# Mutations in a minibinder designed against a cyanobacterial NUDIX hydrolase

Target, a NUDIX hydrolase from Cyanophyceae (possibly one domain of it): MQIHIRHRATVIVETDAGILIVEESNRFYNLPGGGVHQGESHEAAAIRELKEETNLDAVSVQFLFDYCGNIHSVEDRPRHTQHAVFFIEAIGTPQPNDGILQIRFYRPGDDVIMGRSAGQIIEKYLALKLANYSS

Starting binder, 69 residues: SDAGREISLIAQAMSDEELEKFKRETEALIKKYEAMGGGAAAIVAFLKNVLQLINIEIVLRALDEREAQ

This is the structural model for those sequences.
């Protein structure tokens, strides 16, 4: 069975209000991000997607880790999304754009329906943060 | 560019001992170039990013070990 790999840049923006999340479809939330274009770095895709979806401008960008999403079928095609996860410090007023329905800031314990990969990526990020990786 | 991700891949390929050596060498270089002052600001910023990527890998290995137990 041949599995198609989709390369995605996935973005964490965290403020005092929490981690920035976006509603893409009827009450399901995800992290900002999208597919990496041909000839585009993952970092550039992260910056571009954040701007396109939320109108935020990146001030600094830090690669964190890759995350391999689950294999799932979309229209009878097995797909596997590889995320390059970036922490971004951003400026501006977030506004939903480019098909985004709403923007929220997520804190652990919030009653939010999160996409499976987004939830697992947030959990991994929070574990890294608690271990104080920047020391 | 994807330099940060590429450095992360290099760190992932190192043994624990090589990674600790890489950390110590990176810390020493940061200290050296900080002592030189403002002309080295770009080099120091790059090395600090390298150090963050090393620390991330160390933490990820520790998290994986806890899950395997």
């Amino acid at each position: 069975m041949q599995i198609h790999i989709r390369h995605r840049a996935t973005v964490i923006v965290e403020t005092d209000a929490g981690i920035l999340i976006v509603e893409e479809s009827n009450r399901f939330y995800n992290l900002p991000g999208g597919g990496v274009h041909q000839g585009e770095s993952h970092e550039a895709a992260a910056i571009r997607e954040l701007k396109e979806e939320t109108n935020l401008d990146a001030v600094s960008v830090q690669f964190l880790f890759d995350y391999c999403g689950n294999i799932h079928s979309v229209e009878d095609r097995p797909r596997h999304t590889q995320h390059a996860v970036f922490f971004i410090e951003a400026i501006g007023t977030p506004q939903p754009n480019d098909g985004i329905l709403q923007i929220r800031f997520y804190r652990p314990g919030d009653d939010v329906i999160m996409g499976r990969s987004a939830g697992q990526i947030i959990e991994k990020y929070l574990a890294l943060k608690l271990a104080n990786y920047s020391s | 560019s994807d330099a940060g991700r590429e450095i992360s891949l290099i760190a992932q390929a190192m043994s624990d001992e090589e990674l600790e050596k890489f950390k110590r060498e990176t810390e020493a270089l940061i200290k050296k170039y900080e002592a030189m002052g403002g002309g080295a600001a770009a080099i120091v910023a790059f090395l600090k990013n390298v150090l963050q990527l090393i620390n991330i890998e160390i933490v990820l290995r520790a998290l994986d070990e806890r899950e395997a137990q």

The site comprised target S41–E43, a strand spanning Q62–D66, and a helix and loop running from K124 to the C-terminus. Binder D2 sat in a loop against target S41–E43. In binder helix 1, R5 formed a salt bridge with target D66, and S8 touched target F63. Binder helix 3 ran across the strand and the C-terminal region.

All structures and binding changes described here were computed, and none was measured. Each trial mutated the best design so far, called the template, and was compared with it.

## Trial 1: D2E and S8N

D to E at position 2, with S to N at position 8, sharply lowered predicted affinity. D2 had hydrogen-bonded to target H42 and the backbone of H42 and E43, while S8 rested on target F63. The variant could not be placed reliably, and the two effects could not be separated.

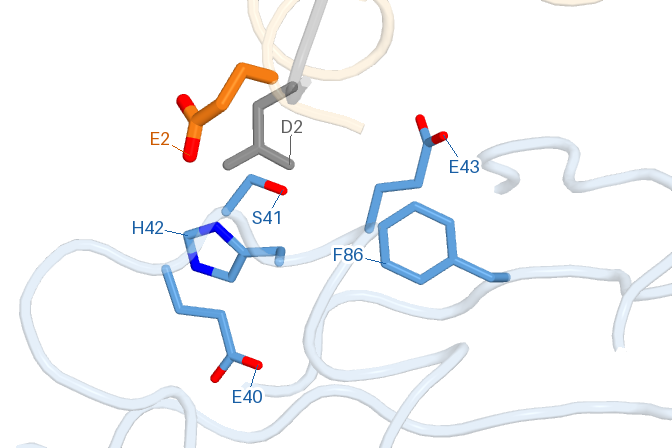
D2E overlaid on the template pose near target S41, H42 and E43, with the old side chain gray, the new one orange and target residues blue. Each close-up shows one of several predicted models, with close polar atoms joined by dashes; the discussion ignores those that don't recur across predictions.

## Trial 2: D2N and L63W

D to N at position 2 and L to W at position 63 probably impaired recognition severely, according to the model. Asparagine removed the charge facing target H42 and E43, and tryptophan added bulk where leucine had met target A127. No dependable pose showed which mattered.

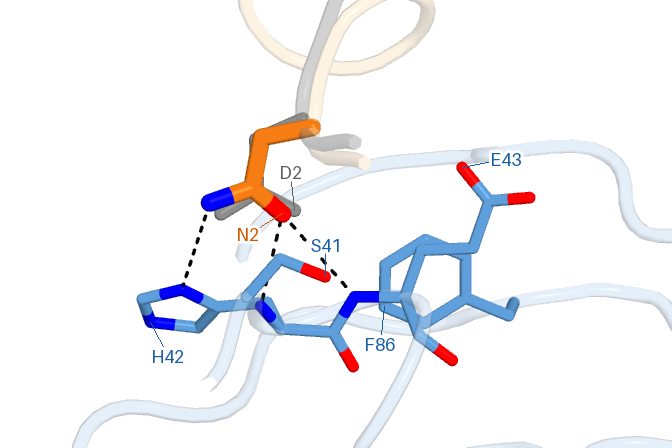
D2N beside target S41, H42 and E43.

## Trial 3: Q52L

Q to L at position 52 made a stronger predicted binder, which became the template. In helix 3, glutamine had touched only target Q62, whereas leucine also reached Y133 and S134. Its branched, nonpolar end plausibly filled the space between the target's strand and C-terminal loop.

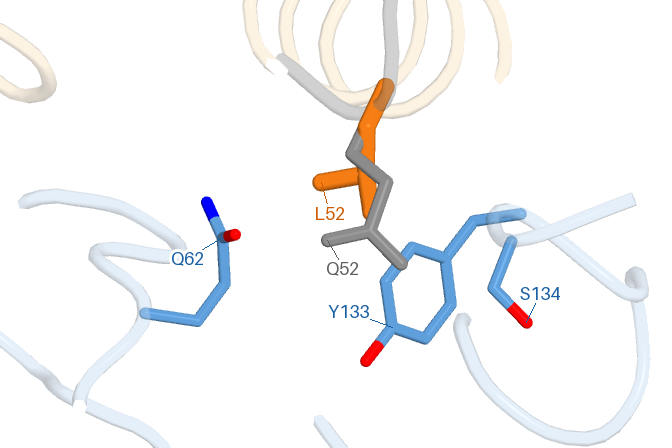
Q52L with target Q62, Y133 and S134.

## Trial 4: L9V and L60E

With L to V at position 9 and L to E at position 60, the variant ranked far below the template for predicted binding. L9 had only grazed target D66, while L60 lay against target K124 and L128. A carboxylate may have suited that packing site poorly despite the lysine, but the pose was uncertain and neither mutation was isolated.

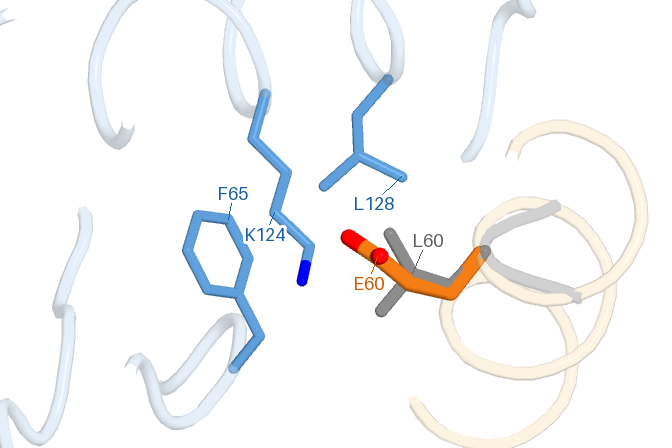
L60E overlaid on the template pose near target F65, K124 and L128.

## Trial 5: L52G

For L to G at position 52, the prediction was a steep fall in binding. Glycine kept none of leucine's steady contacts. Binder I56 also lost target Y133, and binder L60 lost target L128, suggesting that removing the side chain loosened helix 3 more widely.

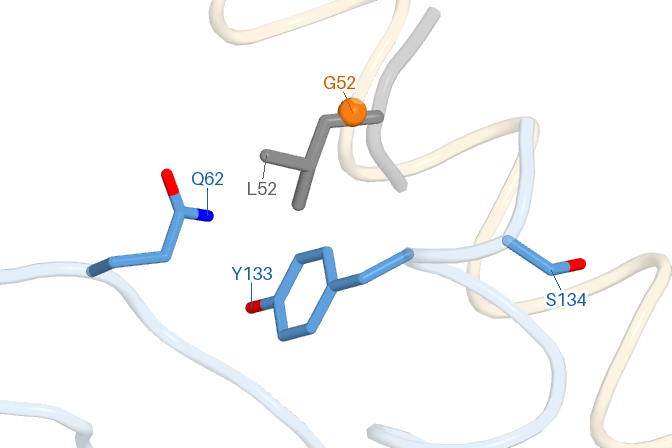
L52G with target Q62, Y133 and S134.

## Trial 6: L52N

Once N replaced L at position 52, expected affinity was much lower, and the binding pose was unresolved. Asparagine is near leucine in size, but polar and shorter than the original glutamine. The series suggested that this position benefited from both reach and nonpolar surface.

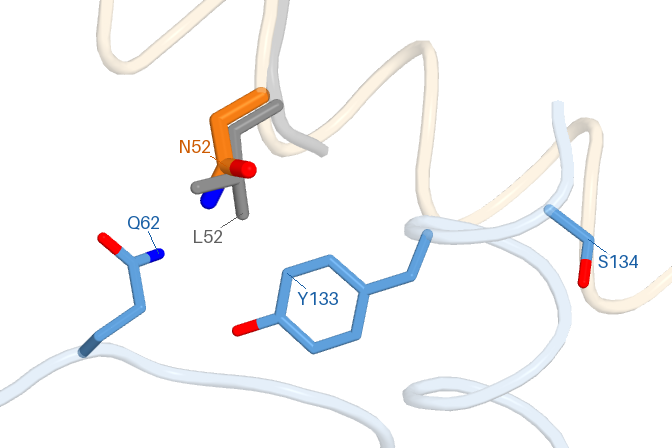
L52N with target Q62, Y133 and S134.

## Trial 7: S1Y and N49L

S to Y at position 1, with N to L at position 49, was flagged for a large drop in predicted affinity. S1 had only brushed target S41 and E43. N49 had hydrogen-bonded to target Q62, which a leucine side chain cannot do. Without a trustworthy pose, either mutation could have been responsible.

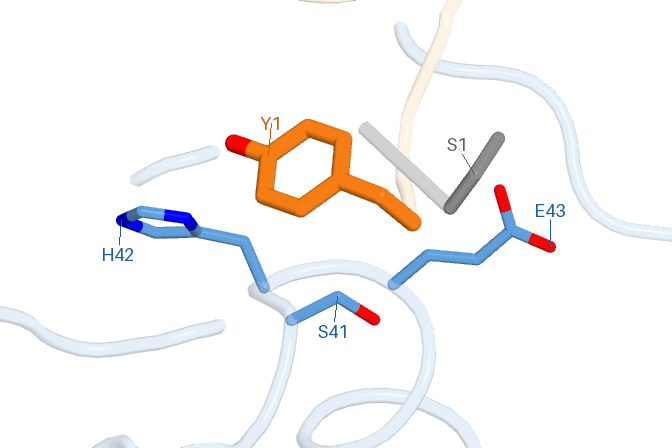
S1Y overlaid on the template pose near target S41, H42 and E43.

## Trial 8: V59I

V to I at position 59 probably enhanced recognition, according to the model, and was carried forward. In the template, valine touched target L128 and A131. Isoleucine kept both and reached Y133, its extra carbon apparently fitting this hydrophobic patch more fully.

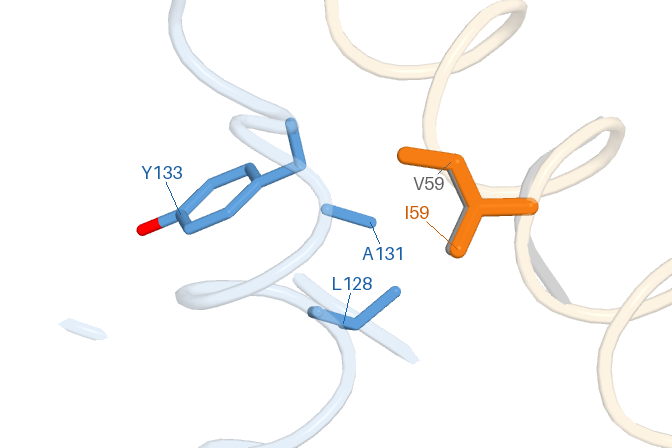
V59I with target L128, A131 and Y133.

## Trial 9: N55E

N to E at position 55 left a much weaker predicted binder. Asparagine had only skimmed target Y133 and S135, and glutamate made no lasting contact. Binder I59 gained target N132, but binder L52 lost Y133 and S134, and binder I56 lost Y133. The longer, charged side chain may have disturbed packing against the target's C-terminal loop.

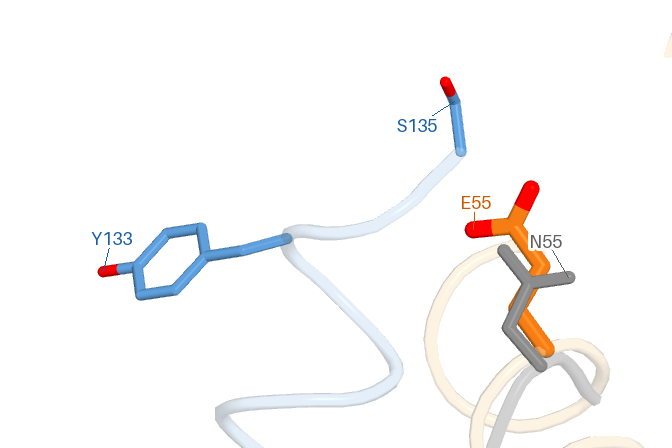
N55E with target Y133 and S135.

## Trial 10: L63R

The variant with L to R at position 63 ranked far below the template for predicted binding. Leucine had covered target A127 late in binder helix 3. A long, charged side chain may have fitted that small nonpolar surface poorly, though no reliable pose supported an explanation.

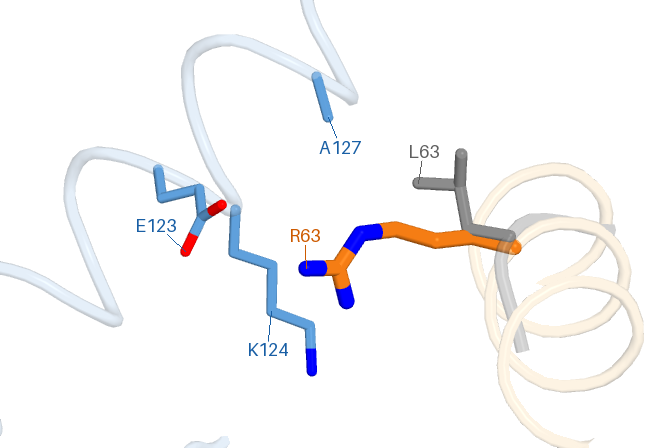
L63R with target E123, K124 and A127.

## Trial 11: I56A and L60V

For I to A at position 56 and L to V at position 60, the model called binding down. Alanine kept target L128 but lost L64 and Y133, while valine kept target K124 and traded L128 for F65. Binder L52 lost all its packing. New contacts appeared, including a hydrogen bond from binder Q12 to target D66, but apparently did not offset the two smaller side chains.

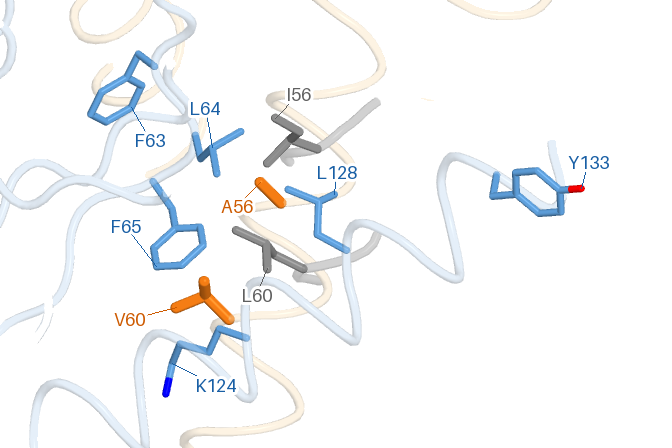
I56A and L60V with target L64, F65, K124, L128 and Y133.

## Trial 12: D2E

With D to E at position 2 alone, expected affinity was much lower. Glutamate kept the hydrogen bonds to target H42 but lost the one to the E43 backbone, and binder R5 no longer packed against target D66. The charge was unchanged, so the extra methylene probably put the carboxylate out of register.

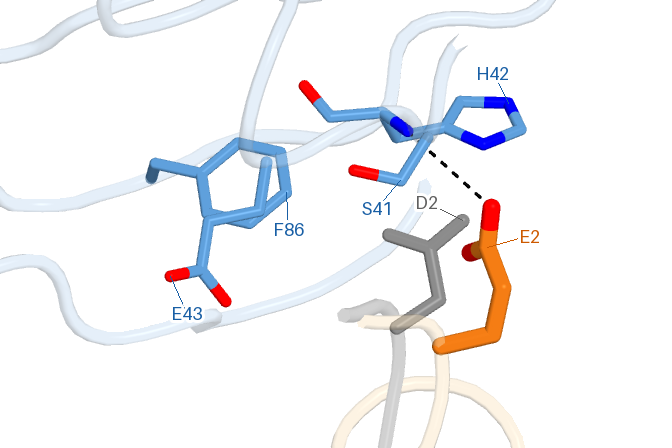
D2E beside target S41, H42 and E43.

## Trial 13: D2N and N55S

D to N at position 2, with N to S at position 55, sharply reduced predicted affinity. Asparagine is probably a poorer partner than aspartate for the target's backbone NH groups, and serine shortened a side chain near target Y133. The pose was indeterminate, and neither effect was isolated.

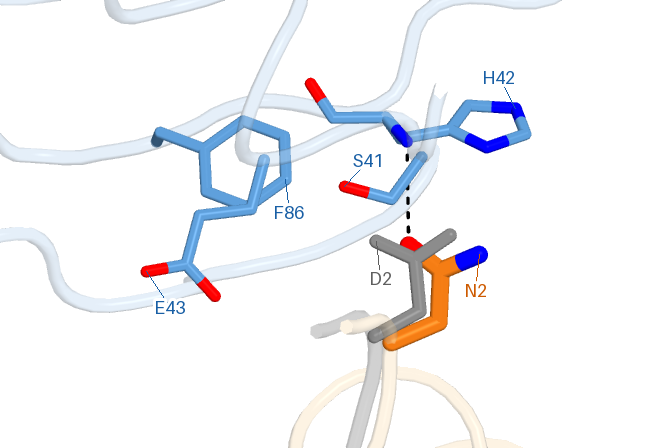
D2N near target S41, H42, E43 and F86.

## Trial 14: D2E and I56T

D to E at position 2 and I to T at position 56 probably impaired recognition severely, according to the model, which found no convincing pose. Threonine introduced a hydroxyl where isoleucine had met target L64, L128 and Y133. Its share was unclear, since E2 alone had already caused a large predicted loss.

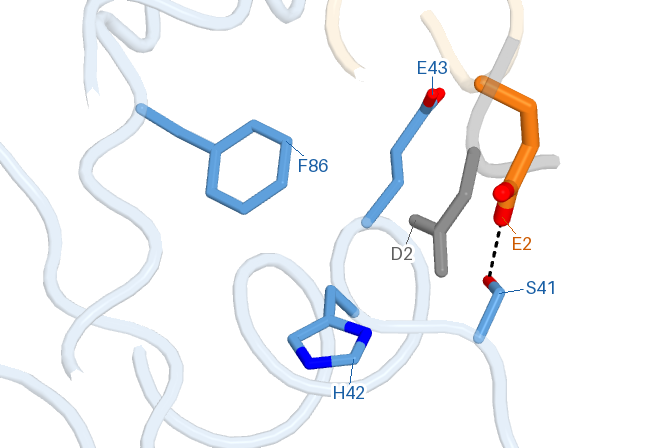
D2E near target S41, H42, E43 and F86.

## Trial 15: L53Q and D64E

L to Q at position 53, with D to E at position 64, gave a stronger predicted binder and the next template. L53 had packed against target F63, whereas glutamine hydrogen-bonded to that residue's backbone. Neither acid at binder position 64 touched the target consistently. Satisfying a polar group on the strand was a plausible reason for the gain, but the mutations were not tested separately.

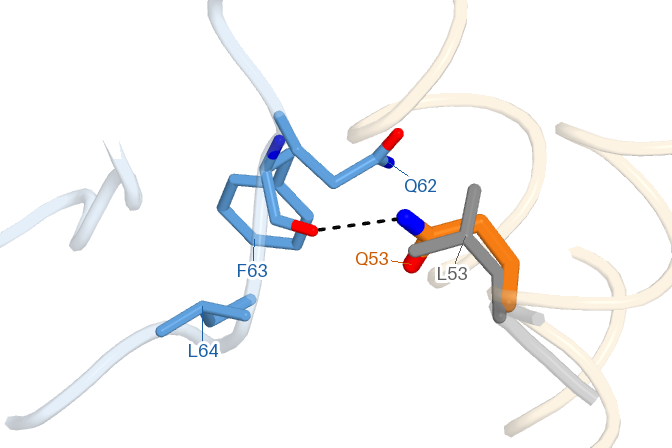
L53Q with target Q62, F63 and L64.

## Trial 16: D2E and L63F

With D to E at position 2 and L to F at position 63, the variant ranked far below the template for predicted binding. E2 bonded to target S41 and, through its own backbone, to E43, but lost H42 and lay near E43's like charge. F63 of the binder spread from target A127 onto E123 and K124. Binder E64 gained a salt bridge with target K124, while binder L60 lost that lysine and binder E67 approached the acidic target E123. E2 could have explained the loss, leaving phenylalanine's effect unknown.

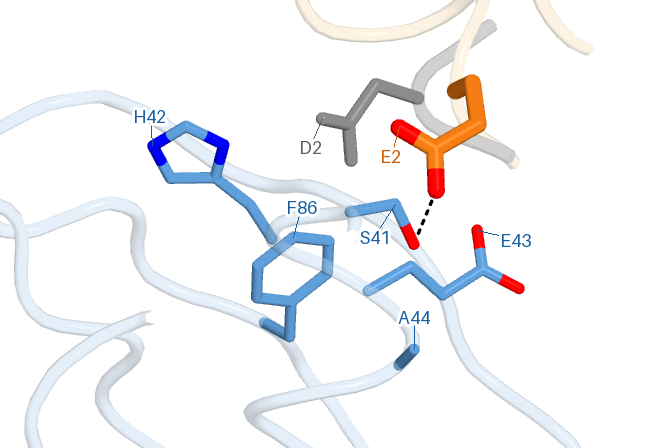
D2E with target S41, H42, E43 and A44.

## Trial 17: G4I and I59V

For G to I at position 4 and I to V at position 59, predicted binding was sharply down. In helix 1, glycine had grazed target F63, and isoleucine only brushed Q62 and F63. Valine retained target L128, A131 and Y133. The contacts did not explain the loss, although trial 8 had also favored isoleucine at position 59.

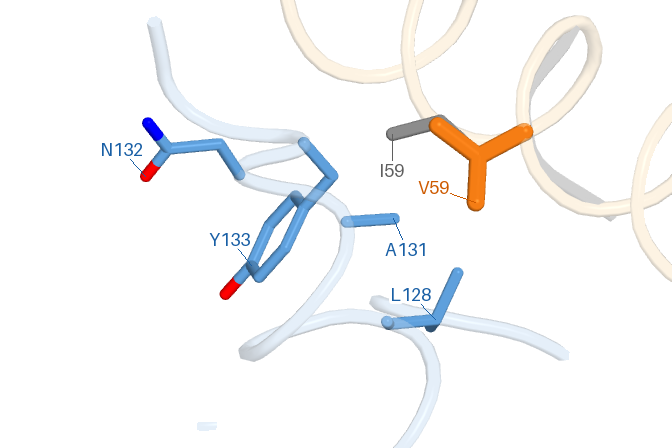
I59V with target L128, A131, N132 and Y133.

## Final design

The best design came from trial 15 and carried L52, Q53, I59 and E64. It ranked far above the starting binder for predicted binding, with a confidently modelled interface.

Final sequence: SDAGREISLIAQAMSDEELEKFKRETEALIKKYEAMGGGAAAIVAFLKNVLLQINIEIILRALEEREAQ

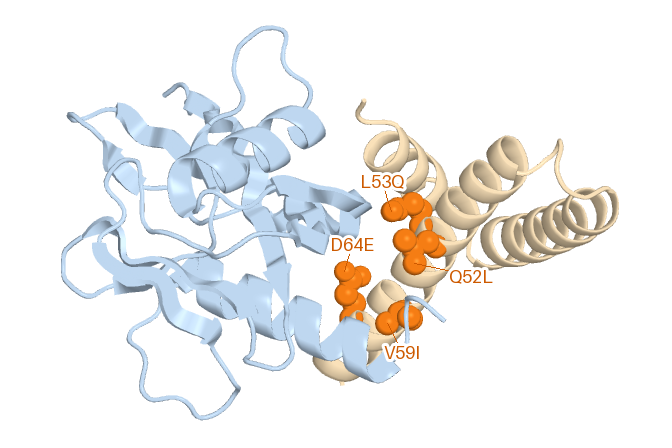
The final complex, with the target pale blue, the binder pale orange and side chains that differ from the start as orange spheres.

## What the target wants from a binder

The predictions favored a short, charged anchor and a largely aliphatic helix face. Aspartate at binder position 2 suited target H42 and the H42–E43 backbone. Glutamate there was unfavorable alone, and asparagine appeared only in poorly ranked pairs.

On helix 3, the model preferred leucine at position 52, against target Q62, Y133 and S134, and isoleucine at position 59, against target L128, A131 and Y133. Binder I56, L60 and L63 completed this face. Along the target strand, the best design used polar partners: R5 for D66, N49 for Q62 and Q53 for the F63 backbone, although their individual contributions were not established.

The predictions argued against glycine or asparagine at binder position 52, glutamate at 55, arginine at 63, and shrinking positions 56 and 60 together.